Redesigning a nanobody against an IclR family regulator domain

This site asks a binder to find close packing on a surface crowded with charge. The target is an IclR family transcriptional regulator domain-containing protein from Actinomycetes, and the patch in question mixes glutamates, aspartates and arginines with scattered nonpolar groups across helices, strands and loops. The problem is to cover the nonpolar parts without stripping water from charged groups that then have no partner.

Target sequence: PQTLVTDVGVRLPAHLTATGRAILAHLSRPHVRALFPGPAAFPMRTDRGPAGPAQLRQLLRAETERGWAVEDGYVTAGFATVADAVFDHGGHPIAAVGVTLRHHCPDDAIECGQTWPQLAGRVKVTAAALTAALHGRRGGS

Starting nanobody: EVQLVESGGGLVQAGESLRLSCAASGSIISAESVGWYRQPPGKQREGVAAIVNGITIKYAESVKGRFAISKANAKNTVYLQMNSLRPEDTAVYYCKVQKGDDNYWGQGTQVTVSS

Predicted starting complex, target first:
């Protein structure tokens, strides 16, 4: 059977997942560089996703500006995830909340970009509630 | 409210190259897509190339291998390198940026390829 995001015990590469990048976007650049020092640290699962340090940096900058992370077919074709981070008292990202949905881009479409801002709004409310329950604060301030 | 201004169009001979630029008035780093469309004489506007969710690049079949899209986020600029141009590439080329629910279009730049 197809491994889905709900399958306990499946390890997913942090650079490919929305939940992983929601956390990475709030880590220092040297920390991210230490985790992903070169091309060998970028195993791919599909023909989509960041395959090297430059592409990862571009996604993290976009996700920091947008305020949530998105992956679309990076882990499993036909599935996308939006995610946002949860923070502890010290402002460190310690978890992420994500929602996975079916999304299929037609092979002949040159544009199929979505970031699902309404769904992300719900995810962000949940992430903020968890941060508050932990007496945490969003980092970077 | 992103304003887009294309430049780099002109008249060239078949087989030559052109580089189009699209300057955006605001940040494009988080845009859902940035891309190029073209409208050939007497035809409907058609997609040429796009960068989707920051890193996924798509091309129309007719331009694969000849055209290359890129962006420079620090300059808020999208580029289209067009190599091995053919008369059928003659069109008005438009830049498009999707940001949130909004789609922004430039006014277009003419590319004419003579045989």
């Amino acid at each position: 059977p197809q491994t889905l995001v709900t399958d306990v015990g499946v390890r997913l590469p942090a650079h490919l997942t929305a939940t992983g990048r929601a956390i990475l976007a709030h880590l220092s650049r040297p920390h991210v560089r230490a985790l992903f020092p070169g091309p060998a640290a970028f195993p791919m699962r599909t023909d989509r996703g960041p395959a090297g340090p430059a592409q990862l940096r571009q996604l993290l900058r976009a996700e920091t500006e947008r305020g949530w992370a998105v992956e679309d077919g990076y882990v499993t074709a036909g599935f996308a995830t939006v995610a946002d981070a949860v923070f502890d008292h010290g402002g460190h990202p310690i978890a992420a909340v994500g929602v996975t949905l079916r999304h299929h881009c037609p092979d002949d479409a040159i544009e199929c970009g979505q970031t699902w801002p309404q769904l992300a709004g719900r995810v962000k409310v949940t992430a903020a509630a968890l941060t508050a329950a932990l007496h945490g604060r969003r980092g970077g301030s | 409210e992103v304003q887009l201004v294309e430049s780099g169009g002109g008249l060239v001979q078949a087989g030559e190259s052109l580089r189009l630029s699209c300057a955006a008035s605001g940040s494009i780093i988080s845009a859902e897509s940035v891309g190029w469309y073209r409208q050939p004489p007497g035809k409907q506007r058609e997609g040429v190339a796009a960068i989707v969710n920051g890193i996924t690049i798509k091309y129309a079949e007719s331009v694969k291998g000849r055209f290359a899209i890129s962006k420079a986020n620090a300059k808020n600029t999208v580029y289209l390198q067009m190599n091995s141009l053919r008369p059928e590439d003659t069109a008005v080329y438009y830049c498009k940026v999707q940001k949130g629910d909004d789609n922004y279009w430039g006014q277009g730049t003419q590319v004419t390829v003579s045989s």

All structures and binding outcomes here come from a structure prediction model, not from experiments. Residues are numbered sequentially along each chain, with no antibody numbering scheme. Each mutant is made from, and compared with, the best design at that point, which I call the parent. All changes are in the nanobody.

1. K58L, in CDR2, is predicted to be tolerated, with no clear gain. The lysine lies against target I110 but also close to target R48, another positive charge. Leucine keeps the I110 contact and removes the repulsion. Elsewhere, binder S30 trades its packing against target A62 for a backbone hydrogen bond to target E65, and binder K99 loses its salt bridge to that glutamate. These effects may offset one another, or the repulsion may cost little to begin with. K58 stays.

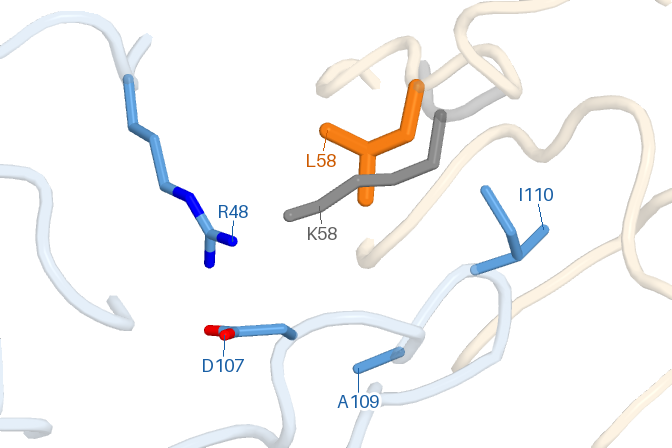
K58L near target R48, D107, A109 and I110, with the old side chain in gray, the new one in orange and target residues in blue. Throughout, dashed lines are the polar contacts of just the one model drawn; the text counts only contacts that most of the models share.

2. E32V, in CDR1, leaves predicted binding about where it was. The glutamate rests against target Q114 and T115 and hydrogen bonds to T115. Valine cannot make that bond, but it touches both residues and adds target G113. The salt bridge from binder K99 to target E65 is again lost. Exchanging a polar contact for extra packing appears to be an even trade, and the parent stands.

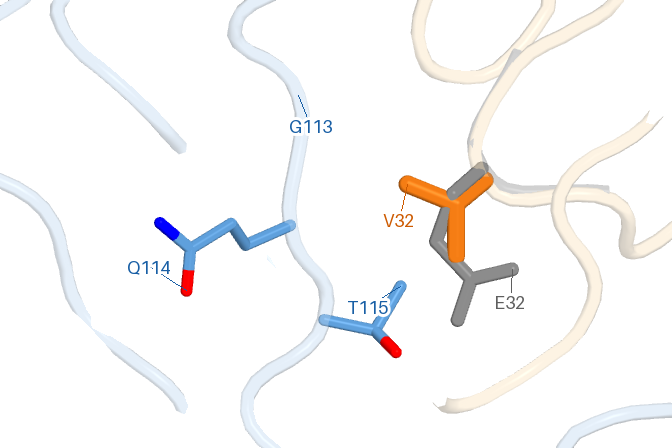
E32V beside target G113, Q114 and T115.

3. E32Q is predicted to be neutral. Glutamine has nearly the shape of glutamate without its charge, and it keeps the hydrogen bond to target T115 while touching G113, Q114 and T115. Binder S30 and K99 shift their contacts as they do in the first mutant. Together with the valine result, this suggests that neither the charge nor the hydrogen bond at position 32 is essential in this parent. E32 is retained.

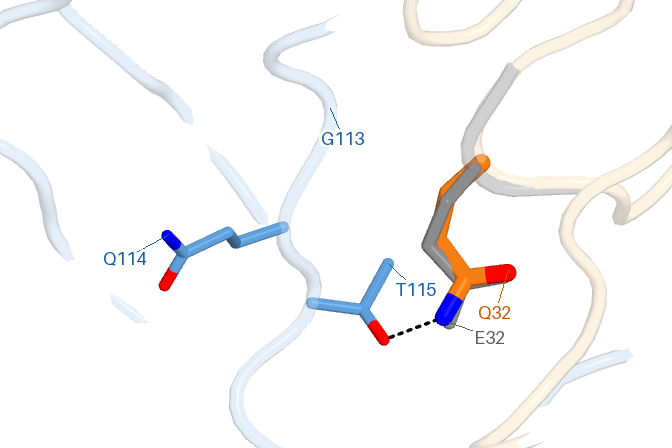
E32Q with target G113, Q114 and T115.

4. K96H, in CDR3, is a predicted gain. The lysine lies against target E111 and forms a salt bridge with it, whereas histidine makes no lasting target contact. The additions come elsewhere: binder S30 makes a backbone hydrogen bond to target R66, binder Y37 reaches target I110, and binder N53 meets target V70. Hydrogen bonds from binder S30 and E32 to target E65 and T115, respectively, disappear, as does the contact of binder S33 with target E111. One reading is that releasing the salt bridge lets the nanobody settle into a better overall fit. This mutant becomes the parent.

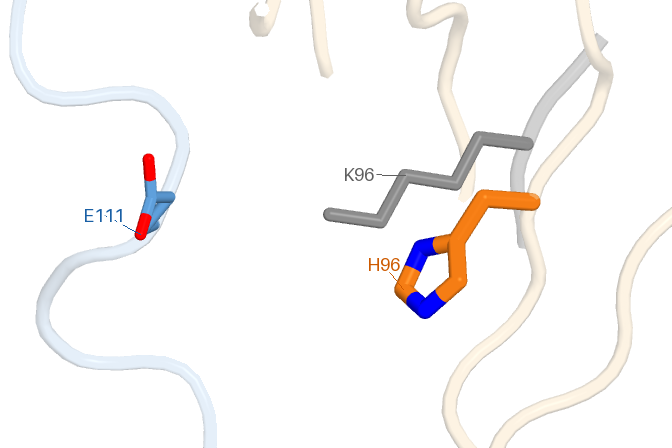
K96H and target E111.

5. I29V, in CDR1, leaves the modelled interface about as good as the parent's. Isoleucine and valine both sit against R61 and A62 on a target helix, and binder Y37 picks up a contact with target E111. The shorter branched side chain seems to cover this spot adequately, but it offers no advantage, so I29 stays.

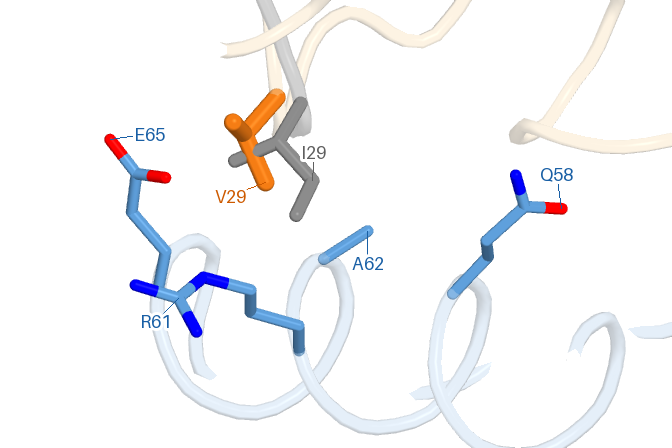
I29V facing target Q58, R61, A62 and E65.

6. S30L, in CDR1, is predicted to impair binding. Serine fits against target A62, E65 and R66, with a backbone hydrogen bond to R66. Leucine keeps A62 and E65 but loses R66 altogether. Binder S27 also loses its hydrogen bond to target E65, and binder I29 and N53 come away from target A62 and V70, respectively. New packing and a hydrogen bond between binder Y37 and target E111 do not make up for this. The larger side chain probably pushes the loop off the helix, and the change is dropped.

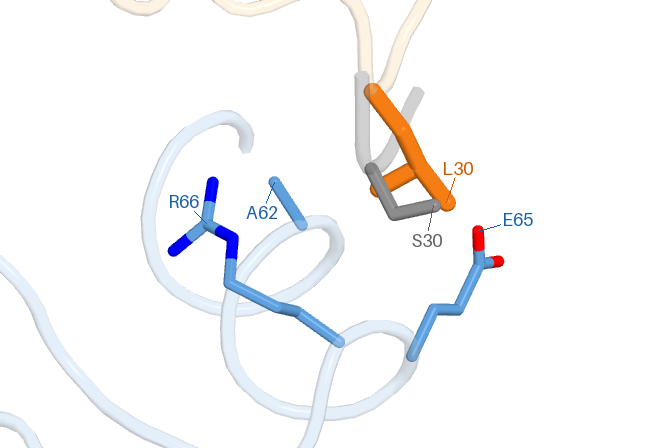
S30L against target A62, E65 and R66.

7. G100K, in CDR3, brings neither a predicted gain nor a loss. Neither residue holds a stable contact with the target, so the added positive charge finds no partner despite the acidic surface. Binder S30 gains hydrogen bonding to target E65 and binder D101 touches target P117, without any clear benefit. The parent keeps its glycine.

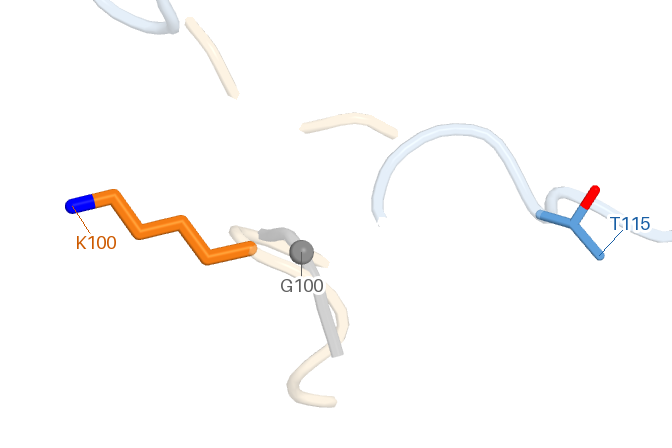
G100K shown with target T115.

8. With S30E, the modelled interface deteriorates. Glutamate preserves the backbone hydrogen bond to target R66 and still touches E65 and R66, but the A62 contact goes, as does the hydrogen bond from binder S27 to target E65. Binder Y37 gains a contact with target E111. An acid next to E65 may be unwelcome, but leucine also costs the S27 bond, so excess size is the simpler explanation for both mutants. S30 stays.

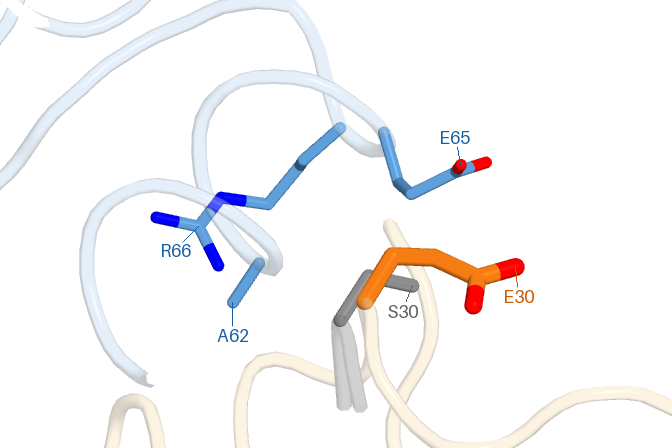
S30E beside target A62, E65 and R66.

9. S27D, in CDR1, is predicted to be damaging. Serine hydrogen bonds to target E65, whereas aspartate places a negative charge beside that carboxylate and has no side-chain donor to offer. Binder I29 also loses target A62, and binder S30 loses its backbone bond to target R66. Repulsion plausibly loosens this whole stretch of the loop, and the serine is kept.

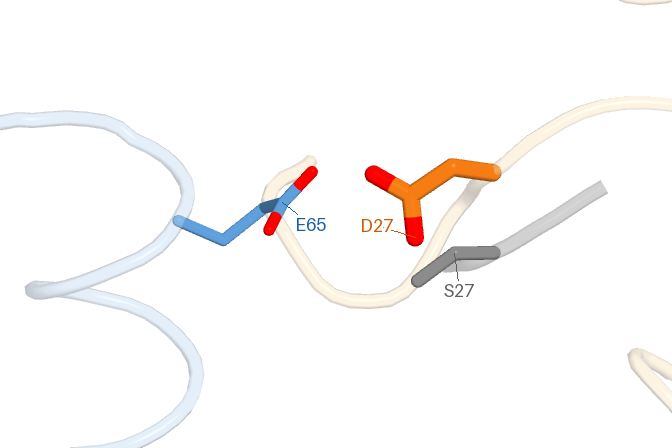
S27D next to target E65.

10. N53L, in CDR2, is predicted to improve binding. Asparagine touches only target V70, while leucine reaches both V70 and W116. A valine and a tryptophan offer mostly nonpolar surface, which probably suits a hydrocarbon better than an amide. In addition, binder S30 hydrogen bonds to target E65, binder E32 forms a salt bridge with target R66, and binder Y37 touches target E111. The new parent carries K96H+N53L.

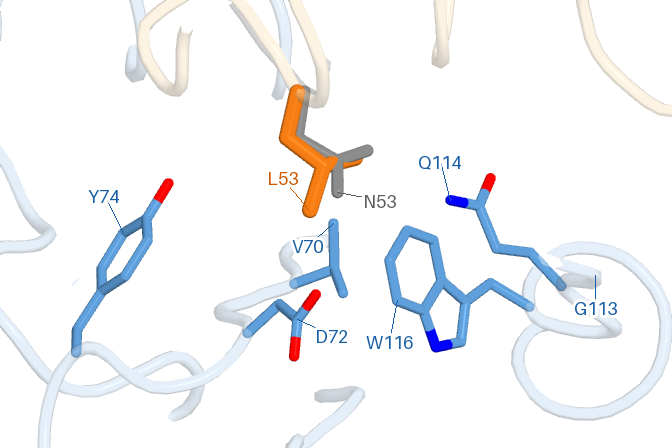
N53L among target V70, D72, Y74 and W116.

11. T56V, in CDR2, gives a large predicted loss. Threonine rests against target R48, whereas valine only grazes R48 and Y74. The two side chains are almost the same size, with a methyl replacing a hydroxyl, so the polar group may matter beside the arginine. No hydrogen bond from the threonine to the target is evident, however, and the contacts do not explain a loss this big. T56 remains.

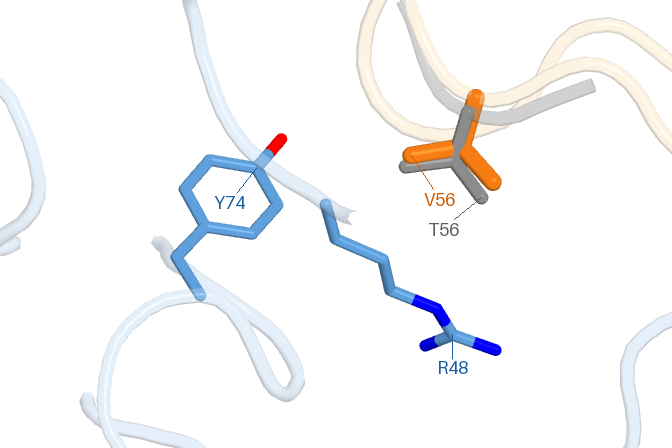
T56V with target R48 and Y74.

12. I55D, in CDR2, is predicted to be severely damaging. The binder's isoleucine nestles among target G49, P50, Q55, L59 and Y74. Aspartate keeps only Y74, to which it hydrogen bonds, and binder G54 loses its backbone bond to target Q58. Among other shifts, a salt bridge forms between binder K64 and target D107 while the one between binder E32 and target R66 breaks. The likely cause of the loss is that a short, charged side chain cannot replace the nonpolar packing. The parent is unchanged.

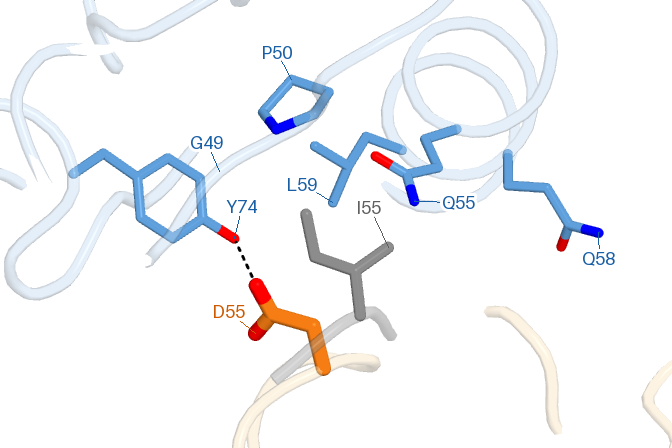
I55D among target G49, P50, Q55, Q58, L59 and Y74.

13. V52Y, in CDR2, is predicted to be advantageous. Valine only brushes target Q114. Tyrosine extends to target D72 and C105, lying against both and hydrogen bonding to D72. Its ring and hydroxyl appear to use space that valine leaves empty, enough to outweigh losing the salt bridge from binder E32 to target R66 and the contact of binder L53 with target W116. The parent is now K96H+N53L+V52Y.

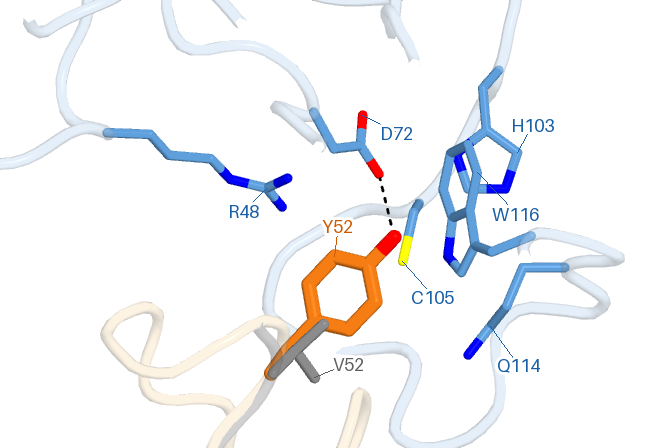
V52Y near target D72, H103, C105, Q114 and W116.

14. I29Q is predicted to be tolerated. Isoleucine touches target Q58, R61 and A62, while glutamine gives up Q58, keeps the other two and adds a hydrogen bond to target E65. As with valine earlier, contact with R61 and A62 survives, which suggests that this position accepts varied chemistry. With no clear gain, I29 is kept.

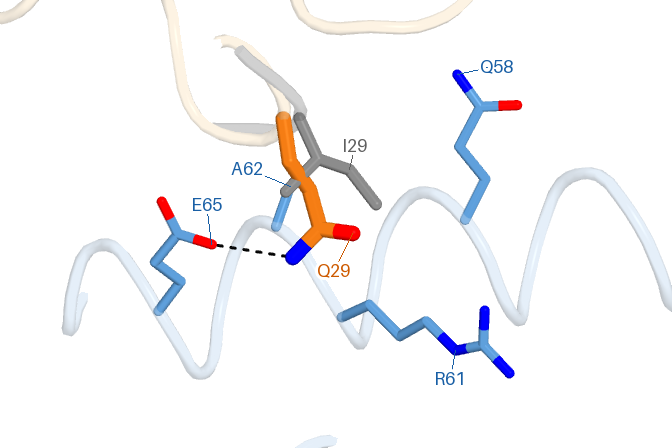
I29Q alongside target Q58, R61, A62 and E65.

15. D101S, in CDR3, makes little difference to predicted binding. Aspartate lies against target P117, and the smaller serine hardly reaches it. Neither that contact nor the negative charge seems to contribute much, and the parent stays as it is.

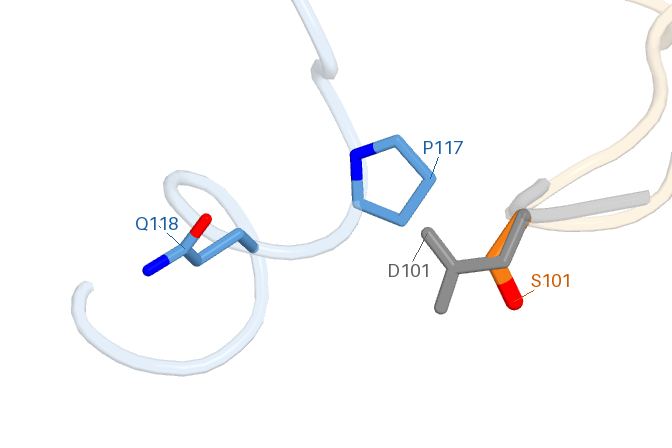
D101S near target P117 and Q118.

16. With I55W, the modelled interface deteriorates sharply. Tryptophan retains target Q55 and L59 and adds target Q58, but loses the target loop residues G49 and P50. Binder G54 loses its backbone bond to target Q58, binder S30 leaves target A62, and binder K99 loses its salt bridge to target E65. A restored salt bridge from binder E32 to target R66 and a backbone bond from binder L53 to target Y74 do not compensate. Hydrophobicity alone is apparently insufficient, since the broad ring probably cannot sit where isoleucine does. The change is dropped.

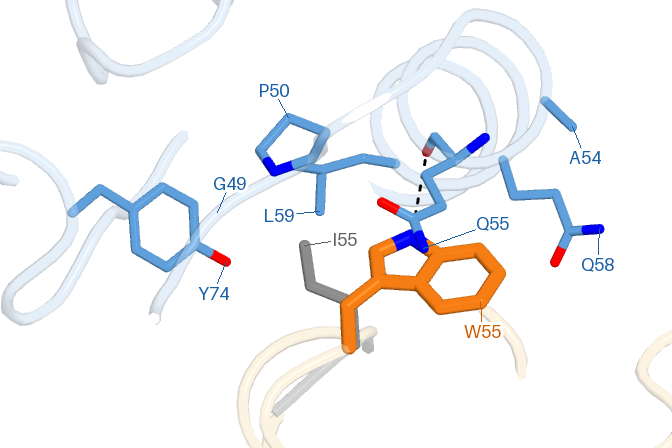
I55W with target G49, P50, Q55, Q58, L59 and Y74.

17. I55S is a large predicted loss. Isoleucine contacts target G49, P50, Q55 and L59, but the serine mutant cannot be placed reliably on the target, so its contacts cannot be described. Taken with aspartate and tryptophan, the result suggests that this position needs both nonpolar character and a fitting shape. I55 stays.

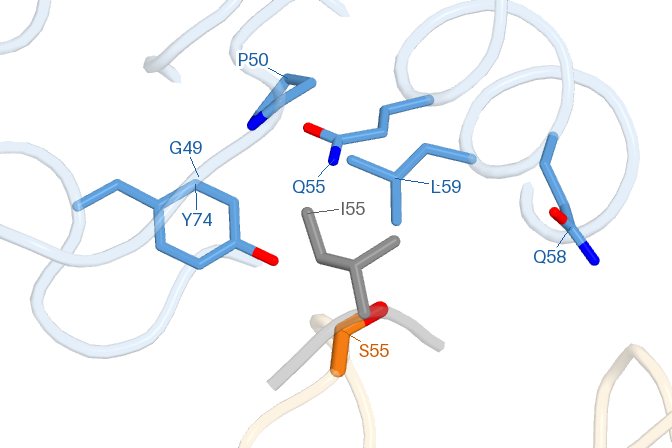
I55S shown with target G49, P50, Q55, Q58, L59 and Y74.

The best design overall is V52Y+N53L+K96H, a large predicted gain over the starting nanobody, with a confidently modelled interface.

Final sequence: EVQLVESGGGLVQAGESLRLSCAASGSIISAESVGWYRQPPGKQREGVAAIYLGITIKYAESVKGRFAISKANAKNTVYLQMNSLRPEDTAVYYCHVQKGDDNYWGQGTQVTVSS

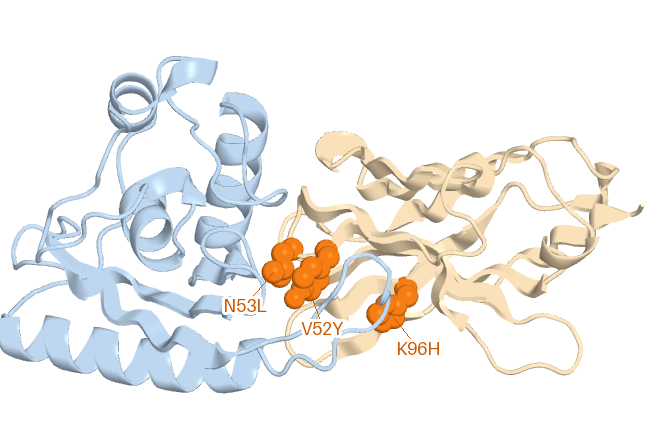
The whole final complex, with the target in pale blue, the binder in pale orange and the side chains that differ from the start as orange spheres.

So what does this target want from a binder? In CDR2, the predictions favor a medium-sized, branched nonpolar side chain at 55, where isoleucine spans the target's G49 and P50 loop and the helix carrying Q55 and L59. They favor threonine at 56 against target R48, leucine at 53 against target V70, and tyrosine at 52 to reach target D72 and C105.

In CDR1, they favor serines at 27 and 30, small hydrogen bond donors that suit target E65. In CDR3, histidine is preferred to lysine at 96 even at the price of a salt bridge. In the final model, target E111 is engaged by the binder's framework Y37, and target E65 also pairs with binder K99. Binder positions 29, 32, 58, 100 and 101 tolerate the changes tried without a predicted benefit.

The predictions argue against an acid at binder position 27, larger side chains at 30, valine at 56, and a charged, very small or very bulky residue at 55, with the heaviest penalties at 55 and 56.